The target, a Rieske domain-containing protein from Gammaproteobacteria, had the sequence: MSHILCKTSDIEDPGSKGFELKIKRKMQSIFVVHKDREFFAYYNDCPHTGATLEWQEDQFLDLDKALIQCATHDALFIINSGECIAGPCVGEALTSLPLSVIDDTLHLDI

The starting binder, a nanobody (VHH), had the sequence: QVQLVESGGGVVQPGRSLRLSCAASGFTSSIYLYGWYRQAPGKQRELVARISLLSNSTNYADSVKGRFTISRDNSKNTMYLQMNSLKPEDTAVYYCAAVLLLSPIKAKLYWGQGTQVTVSS

Structure prediction before any mutation:
Amino acid sequence: MSHILCKTSDIEDPGSKGFELKIKRKMQSIFVVHKDREFFAYYNDCPHTGATLEWQEDQFLDLDKALIQCATHDALFIINSGECIAGPCVGEALTSLPLSVIDDTLHLDI
Amino acid sequence: QVQLVESGGGVVQPGRSLRLSCAASGFTSSIYLYGWYRQAPGKQRELVARISLLSNSTNYADSVKGRFTISRDNSKNTMYLQMNSLKPEDTAVYYCAAVLLLSPIKAKLYWGQGTQVTVSS
Repeated sequence: MSHILCKTSDIEDPGSKGFELKIKRKMQSIFVVHKDREFFAYYNDCPHTGATLEWQEDQFLDLDKALIQCATHDALFIINSGECIAGPCVGEALTSLPLSVIDDTLHLDI
Repeated sequence: QVQLVESGGGVVQPGRSLRLSCAASGFTSSIYLYGWYRQAPGKQRELVARISLLSNSTNYADSVKGRFTISRDNSKNTMYLQMNSLKPEDTAVYYCAAVLLLSPIKAKLYWGQGTQVTVSS
């Protein structure tokens, strides 16, 4: 099954966007990162505290848009893998979600 | 091969200062971030200080703010941690860390071997 998220053009490159949707009958917060013509989706759930990551609506990247950032304790994560490489949760990772692009539309494939 | 070598650790009395150095070599990409982490016995490794080499912005653990200063010398590929007003709770192995950007979407974290800092009377 898949969920329609948005058009690929709705997320700048580099950029990010958050979504609230029902996954397996529960409301879940997720986000998508667009960079270098690729898209990556993760649960919006920081492994350090379980808090949501964004410091402002749709802002999931650090200042240089090089890494994913959790605002609570400034943990930084690799864009393509979700692995934490800086901050209090080094060795842990975000939980990735499968995406596909069909007709310039992003789909969450769960 | 990327190497990070820490130096400057030792045993000091409370209230004294130490300066740690971290020399980086063998990297083929630009270093994006330097960091100092520490691990006390029985504790998890924790971030002490971090500096972005692109923006020069810094980040410090609350427990060291106002006492510790991270800095760097790009001409020597060396990062420093100035540790003032040392307390017994600062006792730990201190690790240098570097984040290299391997591509627009990939990065890698490298660690040094660590240097012991012991603060005791």

The site comprised an acidic loop (target Asp62 and Asp64), a largely nonpolar surface (including Ala66, Leu67, Leu76, Ile85, Ala86 and Val90) bordered by Asp74, and a patch formed by Lys35, Phe40, Ile79 and Asn80. Numbering is sequential along each chain rather than by an antibody scheme. All structures and binding outcomes were computed, not measured. Each substitution was made in the incumbent, the best binder up to that point.

## Design 1: Arg50Tyr

Arg50, in the binder's CDR2, hydrogen-bonded to the backbone of target Asp74 and lay against Leu76 and Ala86. When Arg50Tyr was introduced, predicted binding was greatly weakened. The variant could not be placed reliably on the target, so its contacts offered no explanation.

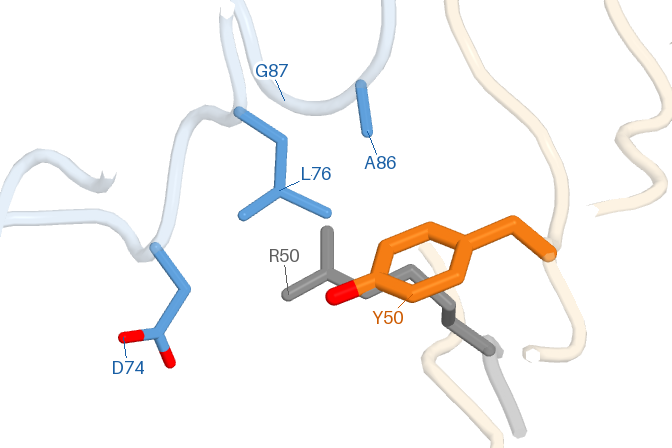
Arg50Tyr is shown with the old side chain in gray, the new one in orange, and target Asp74, Leu76, Ala86 and Gly87 in blue. Here and below, any dashes link polar atoms that lie close in one sampled model; the description keeps to bonds found in a majority of the models.

## Design 2: Lys106Asp

Lys106, in CDR3, rested against target Asn80. With Lys106Asp, the binder was predicted to bind more avidly, and this variant became the incumbent. Aspartate kept the same contact, so the benefit may have come from its negative charge or shorter side chain.

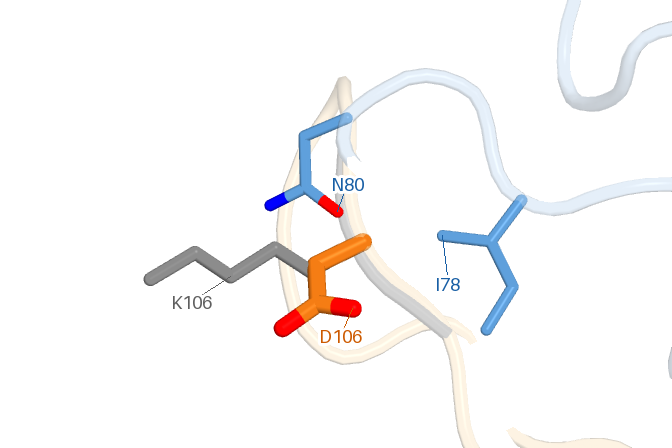
Lys106Asp is shown with target Ile78 and Asn80.

## Design 3: Ile105Ser

Ile105, in CDR3, sat among target Lys35, Phe40, Ile79 and Asn80, with a main-chain hydrogen bond to Asn80. Per the model, Ile105Ser probably lowered affinity. Serine still touched Phe40 and Ile79 and added a main-chain bond to Ile79, while binder Pro104 settled against target Lys35. These gains apparently could not replace isoleucine's nonpolar bulk.

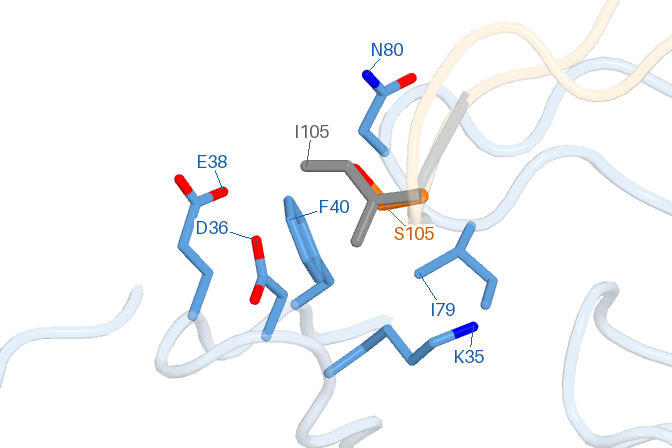
Ile105Ser is shown with target Lys35, Phe40, Ile79 and Asn80.

## Design 4: Tyr32Asn

Tyr32, in CDR1, hydrogen-bonded to target Asp62 and Asp64 and packed against Asp64, Ala66 and Leu67. As a result of Tyr32Asn, much predicted affinity was lost. Asparagine only grazed these residues, probably being too short to span the acidic loop and its nonpolar neighbors.

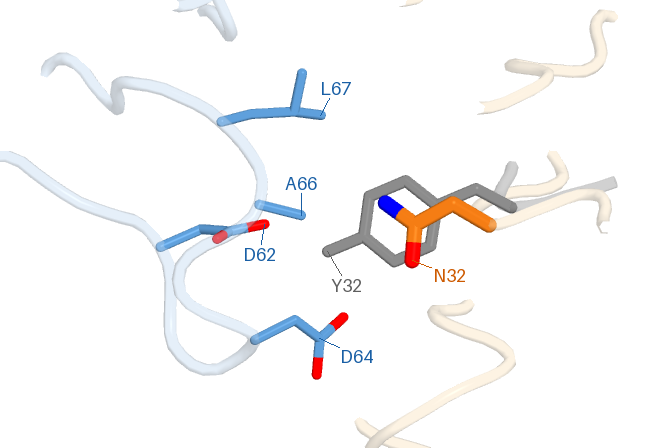
Tyr32Asn is shown with target Asp62, Asp64, Ala66 and Leu67.

## Design 5: Arg50Val

Binder Arg50 still engaged target Leu76, Ala86 and the Asp74 backbone. After Arg50Val, modelled binding deteriorated. Valine made no lasting contact with the target, suggesting that this position needed a longer side chain.

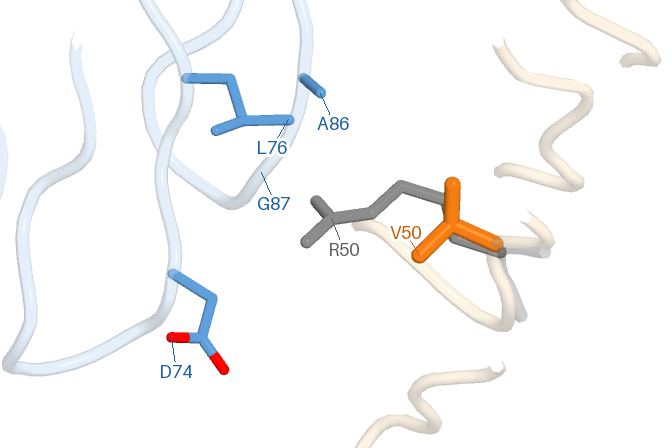
Arg50Val is shown with target Asp74, Leu76, Ala86 and Gly87.

## Design 6: Asp106Gln

The incumbent's Asp106 lay against target Asn80. The Asp106Gln variant was predicted to be less able to bind. Glutamine preserved that contact, which hinted that aspartate's charge or compactness mattered more than the contact alone.

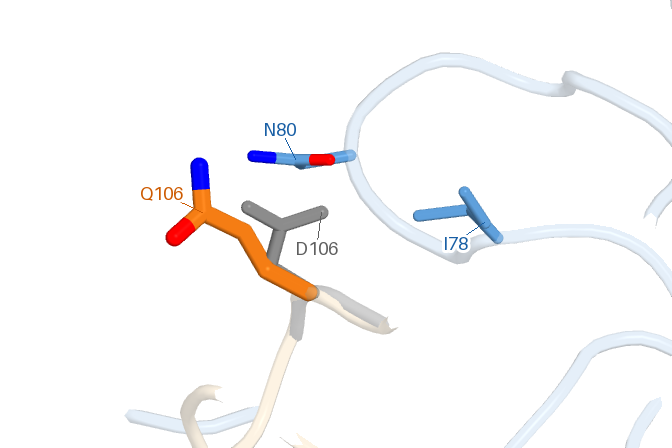
Asp106Gln is shown with target Ile78 and Asn80.

## Design 7: Ala107Ser

Ala107, in CDR3, made only glancing contact with target Leu67, Ile78 and Ile85. When Ala107Ser was introduced, computed binding was sharply weakened. Serine touched the same residues just as lightly, so the contacts did not explain the loss. One possibility is that its hydroxyl gave up water without finding a partner in these nonpolar surroundings.

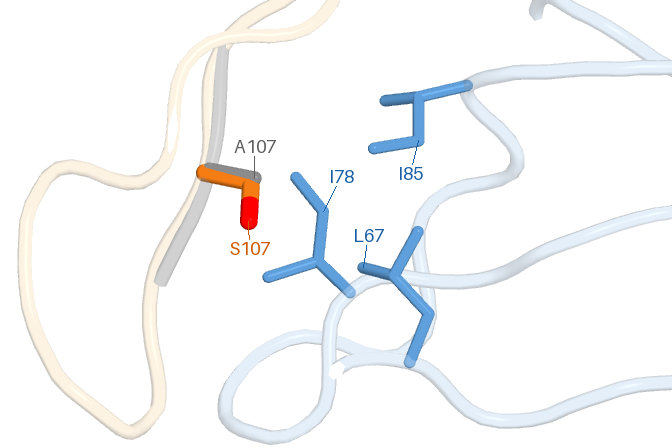
Ala107Ser is shown with target Leu67, Ile78 and Ile85.

## Design 8: Leu109Tyr

Leu109, in CDR3, covered target Ile85 and Val90. With Leu109Tyr, the binder was expected to bind less avidly. Tyrosine retained only Ile85, and binder Tyr37 lost its hydrogen bond to the target Gly87 backbone. Binder Tyr37, Gln44 and Leu47 gained contacts with target Ala86, His48 and Asp74, respectively, suggesting that the larger ring shifted the binder into a poorer fit.

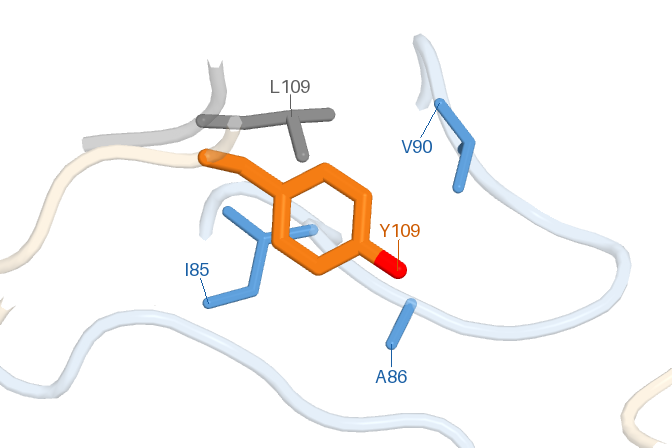
Leu109Tyr is shown with target Ile85, Ala86 and Val90.

## Design 9: Tyr32Trp

Binder Tyr32 combined hydrogen bonds to target Asp62 and Asp64 with nonpolar contact to Ala66 and Leu67. Per the model, Tyr32Trp lowered affinity substantially. Tryptophan contacted only Leu67, and binder Tyr37, Asn59 and Leu101 lost their respective interactions with target Gly87, Asp74 and Ala66. The bulkier ring, which lacks a hydroxyl, probably unsettled the wider interface.

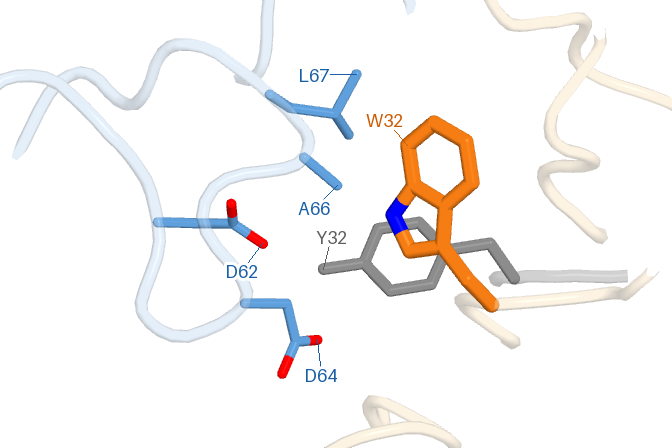
Tyr32Trp is shown with target Asp62, Asp64, Ala66 and Leu67.

## Design 10: Leu101Asp

Leu101, in CDR3, leaned on target Ala66. As a result of Leu101Asp, predicted affinity fell steeply. No dependable bound structure emerged, although a carboxylate would plausibly be ill suited to a nonpolar contact near the target's acidic loop.

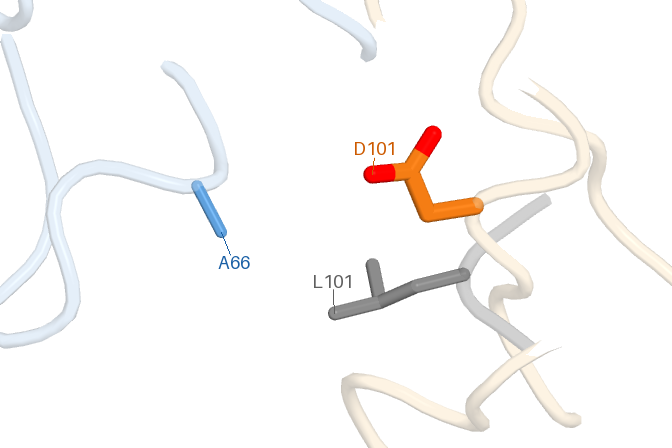
Leu101Asp is shown with target Ala66.

## Design 11: Ser52Lys

Ser52, in CDR2, scarcely reached target Asp64. After Ser52Lys, modelled binding improved, making Ser52Lys + Lys106Asp the incumbent. The long, positively charged side chain formed a salt bridge with target Asp62, which apparently outweighed the loss of contact between binder Leu54 and target Asp64.

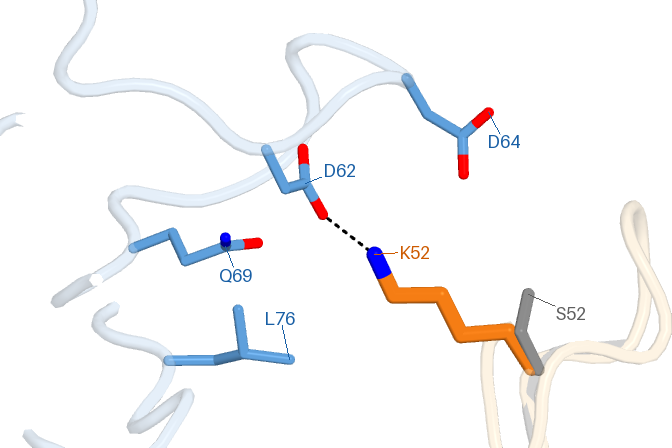
Ser52Lys is shown with target Asp62, Asp64, Gln69 and Leu76.

## Design 12: Thr28Val

Thr28, in CDR1, had no persistent contact with the target. The Thr28Val variant was predicted to be about as able to bind, and the incumbent was retained. Valine also stayed clear of the target, consistent with a position outside the interface.

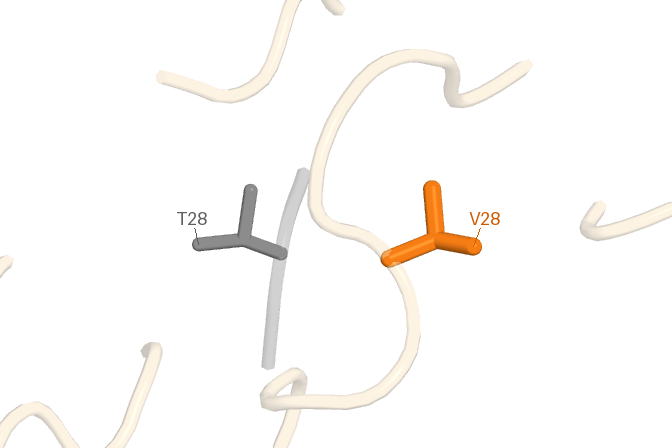
Thr28Val is shown with the old binder laid onto the new pose and no target residue near enough to draw.

## Design 13: Ile105Phe

Binder Ile105 occupied the patch formed by target Lys35, Phe40, Ile79 and Asn80. When Ile105Phe was introduced, predicted binding was severely weakened. Phenylalanine kept the main-chain bond to Asn80 but exchanged contact with Lys35 for target Asp36 and Glu38. The ring may have been too large for the patch, extending onto its acidic edge.

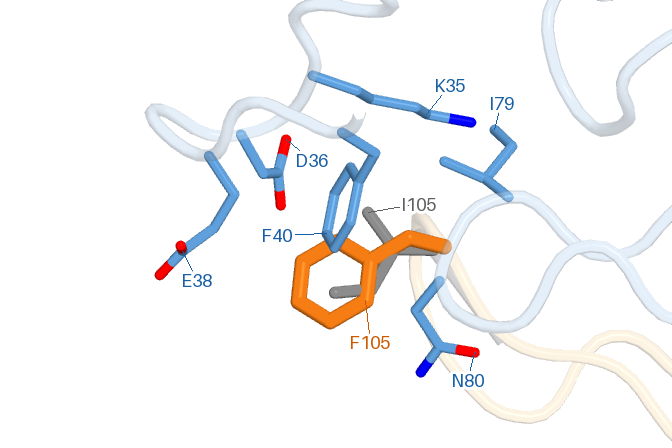
Ile105Phe is shown with target Lys35, Asp36, Glu38, Phe40, Ile79 and Asn80.

## Design 14: Arg50Tyr

In the incumbent, Arg50 bonded to the backbone of target Asp74 and touched Leu76, but no longer Ala86. With Arg50Tyr, the binder was predicted to bind more avidly, and the substitution was carried forward. Tyrosine kept the backbone bond and lay across target Leu76, Ala86 and Gly87. Binder Leu47 gained contact with target Pro88, and binder Asn59 moved its hydrogen bond from target Asp74 to the His73 backbone.

The same substitution had fared far worse before Ser52Lys + Lys106Asp was present. Lys52 may have supplied a positive charge that made arginine dispensable, but no variant separated its role from that of Asp106.

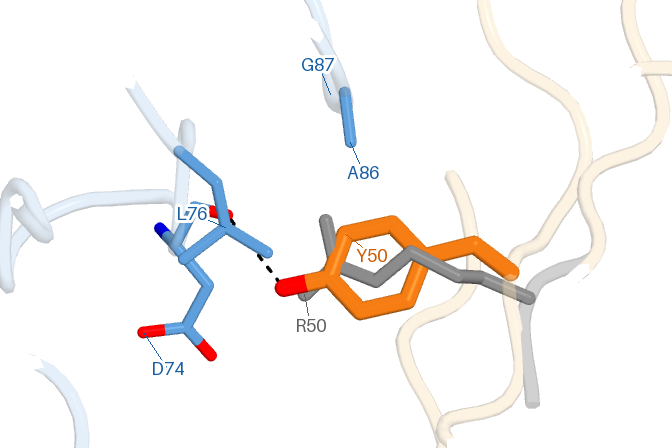
Arg50Tyr is shown with target Asp74, Leu76, Ala86 and Gly87.

## Design 15: Asp106Gly

Binder Asp106 remained against target Asn80. Per the model, Asp106Gly probably lowered affinity. Glycine only brushed target Ile78 and Asn80, and removing the side chain may also have made CDR3 more flexible.

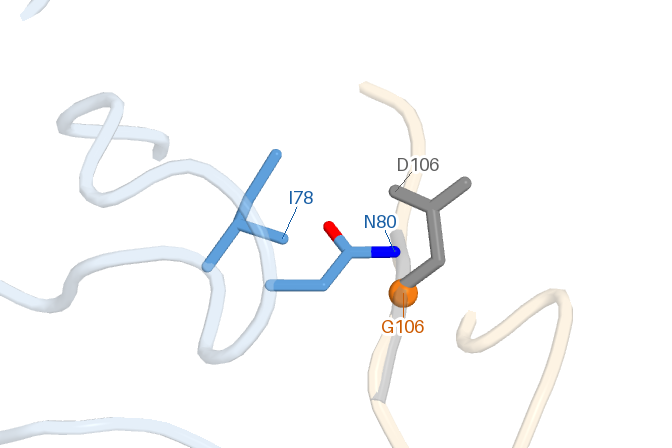
Asp106Gly is shown with target Ile78 and Asn80.

## Design 16: Pro104Lys

Pro104, in CDR3, hydrogen-bonded through its backbone to target Lys35 and touched Asp36. As a result of Pro104Lys, predicted affinity was neither appreciably gained nor lost, and proline was retained. Lysine made the same contacts, suggesting that the main chain mattered most here.

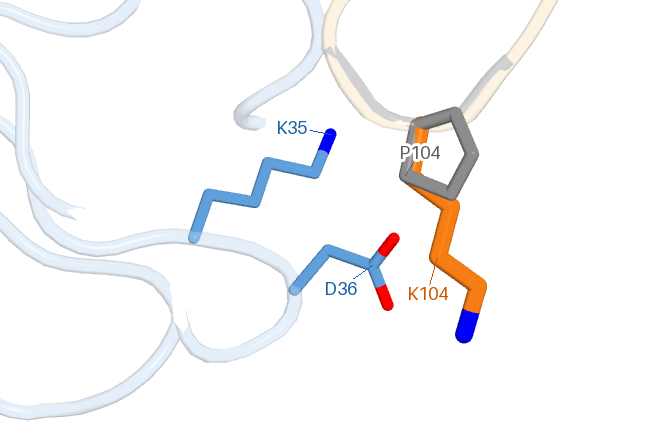
Pro104Lys is shown with target Lys35 and Asp36.

## Final design and interface preferences

The best design, Arg50Tyr + Ser52Lys + Lys106Asp, had a confidently modelled interface and was predicted to bind far better than the start. Its sequence was: QVQLVESGGGVVQPGRSLRLSCAASGFTSSIYLYGWYRQAPGKQRELVAYIKLLSNSTNYADSVKGRFTISRDNSKNTMYLQMNSLKPEDTAVYYCAAVLLLSPIDAKLYWGQGTQVTVSS

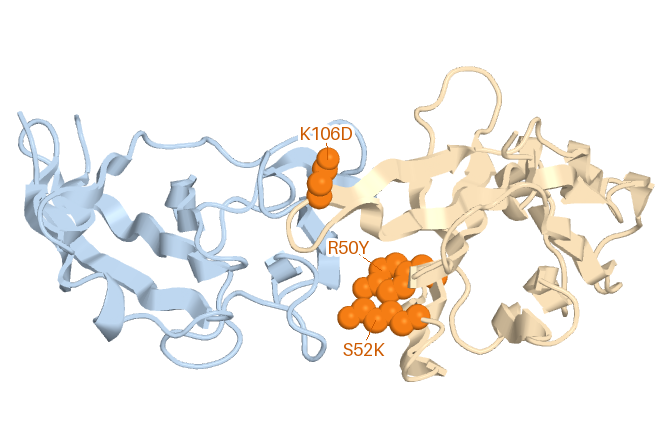
The final complex is shown with the target in pale blue, the binder in pale orange, and side chains that differ from the start as orange spheres.

At the target's acidic loop, the predictions favored tyrosine at binder position 32, for hydrogen bonding combined with ring packing, and lysine at 52, for a salt bridge. Position 50 called for a side chain able to reach the backbone of target Asp74, with tyrosine surpassing arginine only in the Ser52Lys + Lys106Asp background. In CDR3, the preference was for aliphatic residues of fitting size (Leu101, Ile105, Ala107 and Leu109) and aspartate at 106. Binder Tyr37, Leu47, Val99 and Trp111 also contacted the target stretch from Ile85 to Val90, but were not varied.

The predictions disfavored larger aromatic residues at binder positions 32, 105 and 109, shorter side chains at 32 and 50, polar replacements at 101, 105 and 107, and lysine, glutamine or glycine at 106. Positions 28 and 104 each tolerated the substitution tried.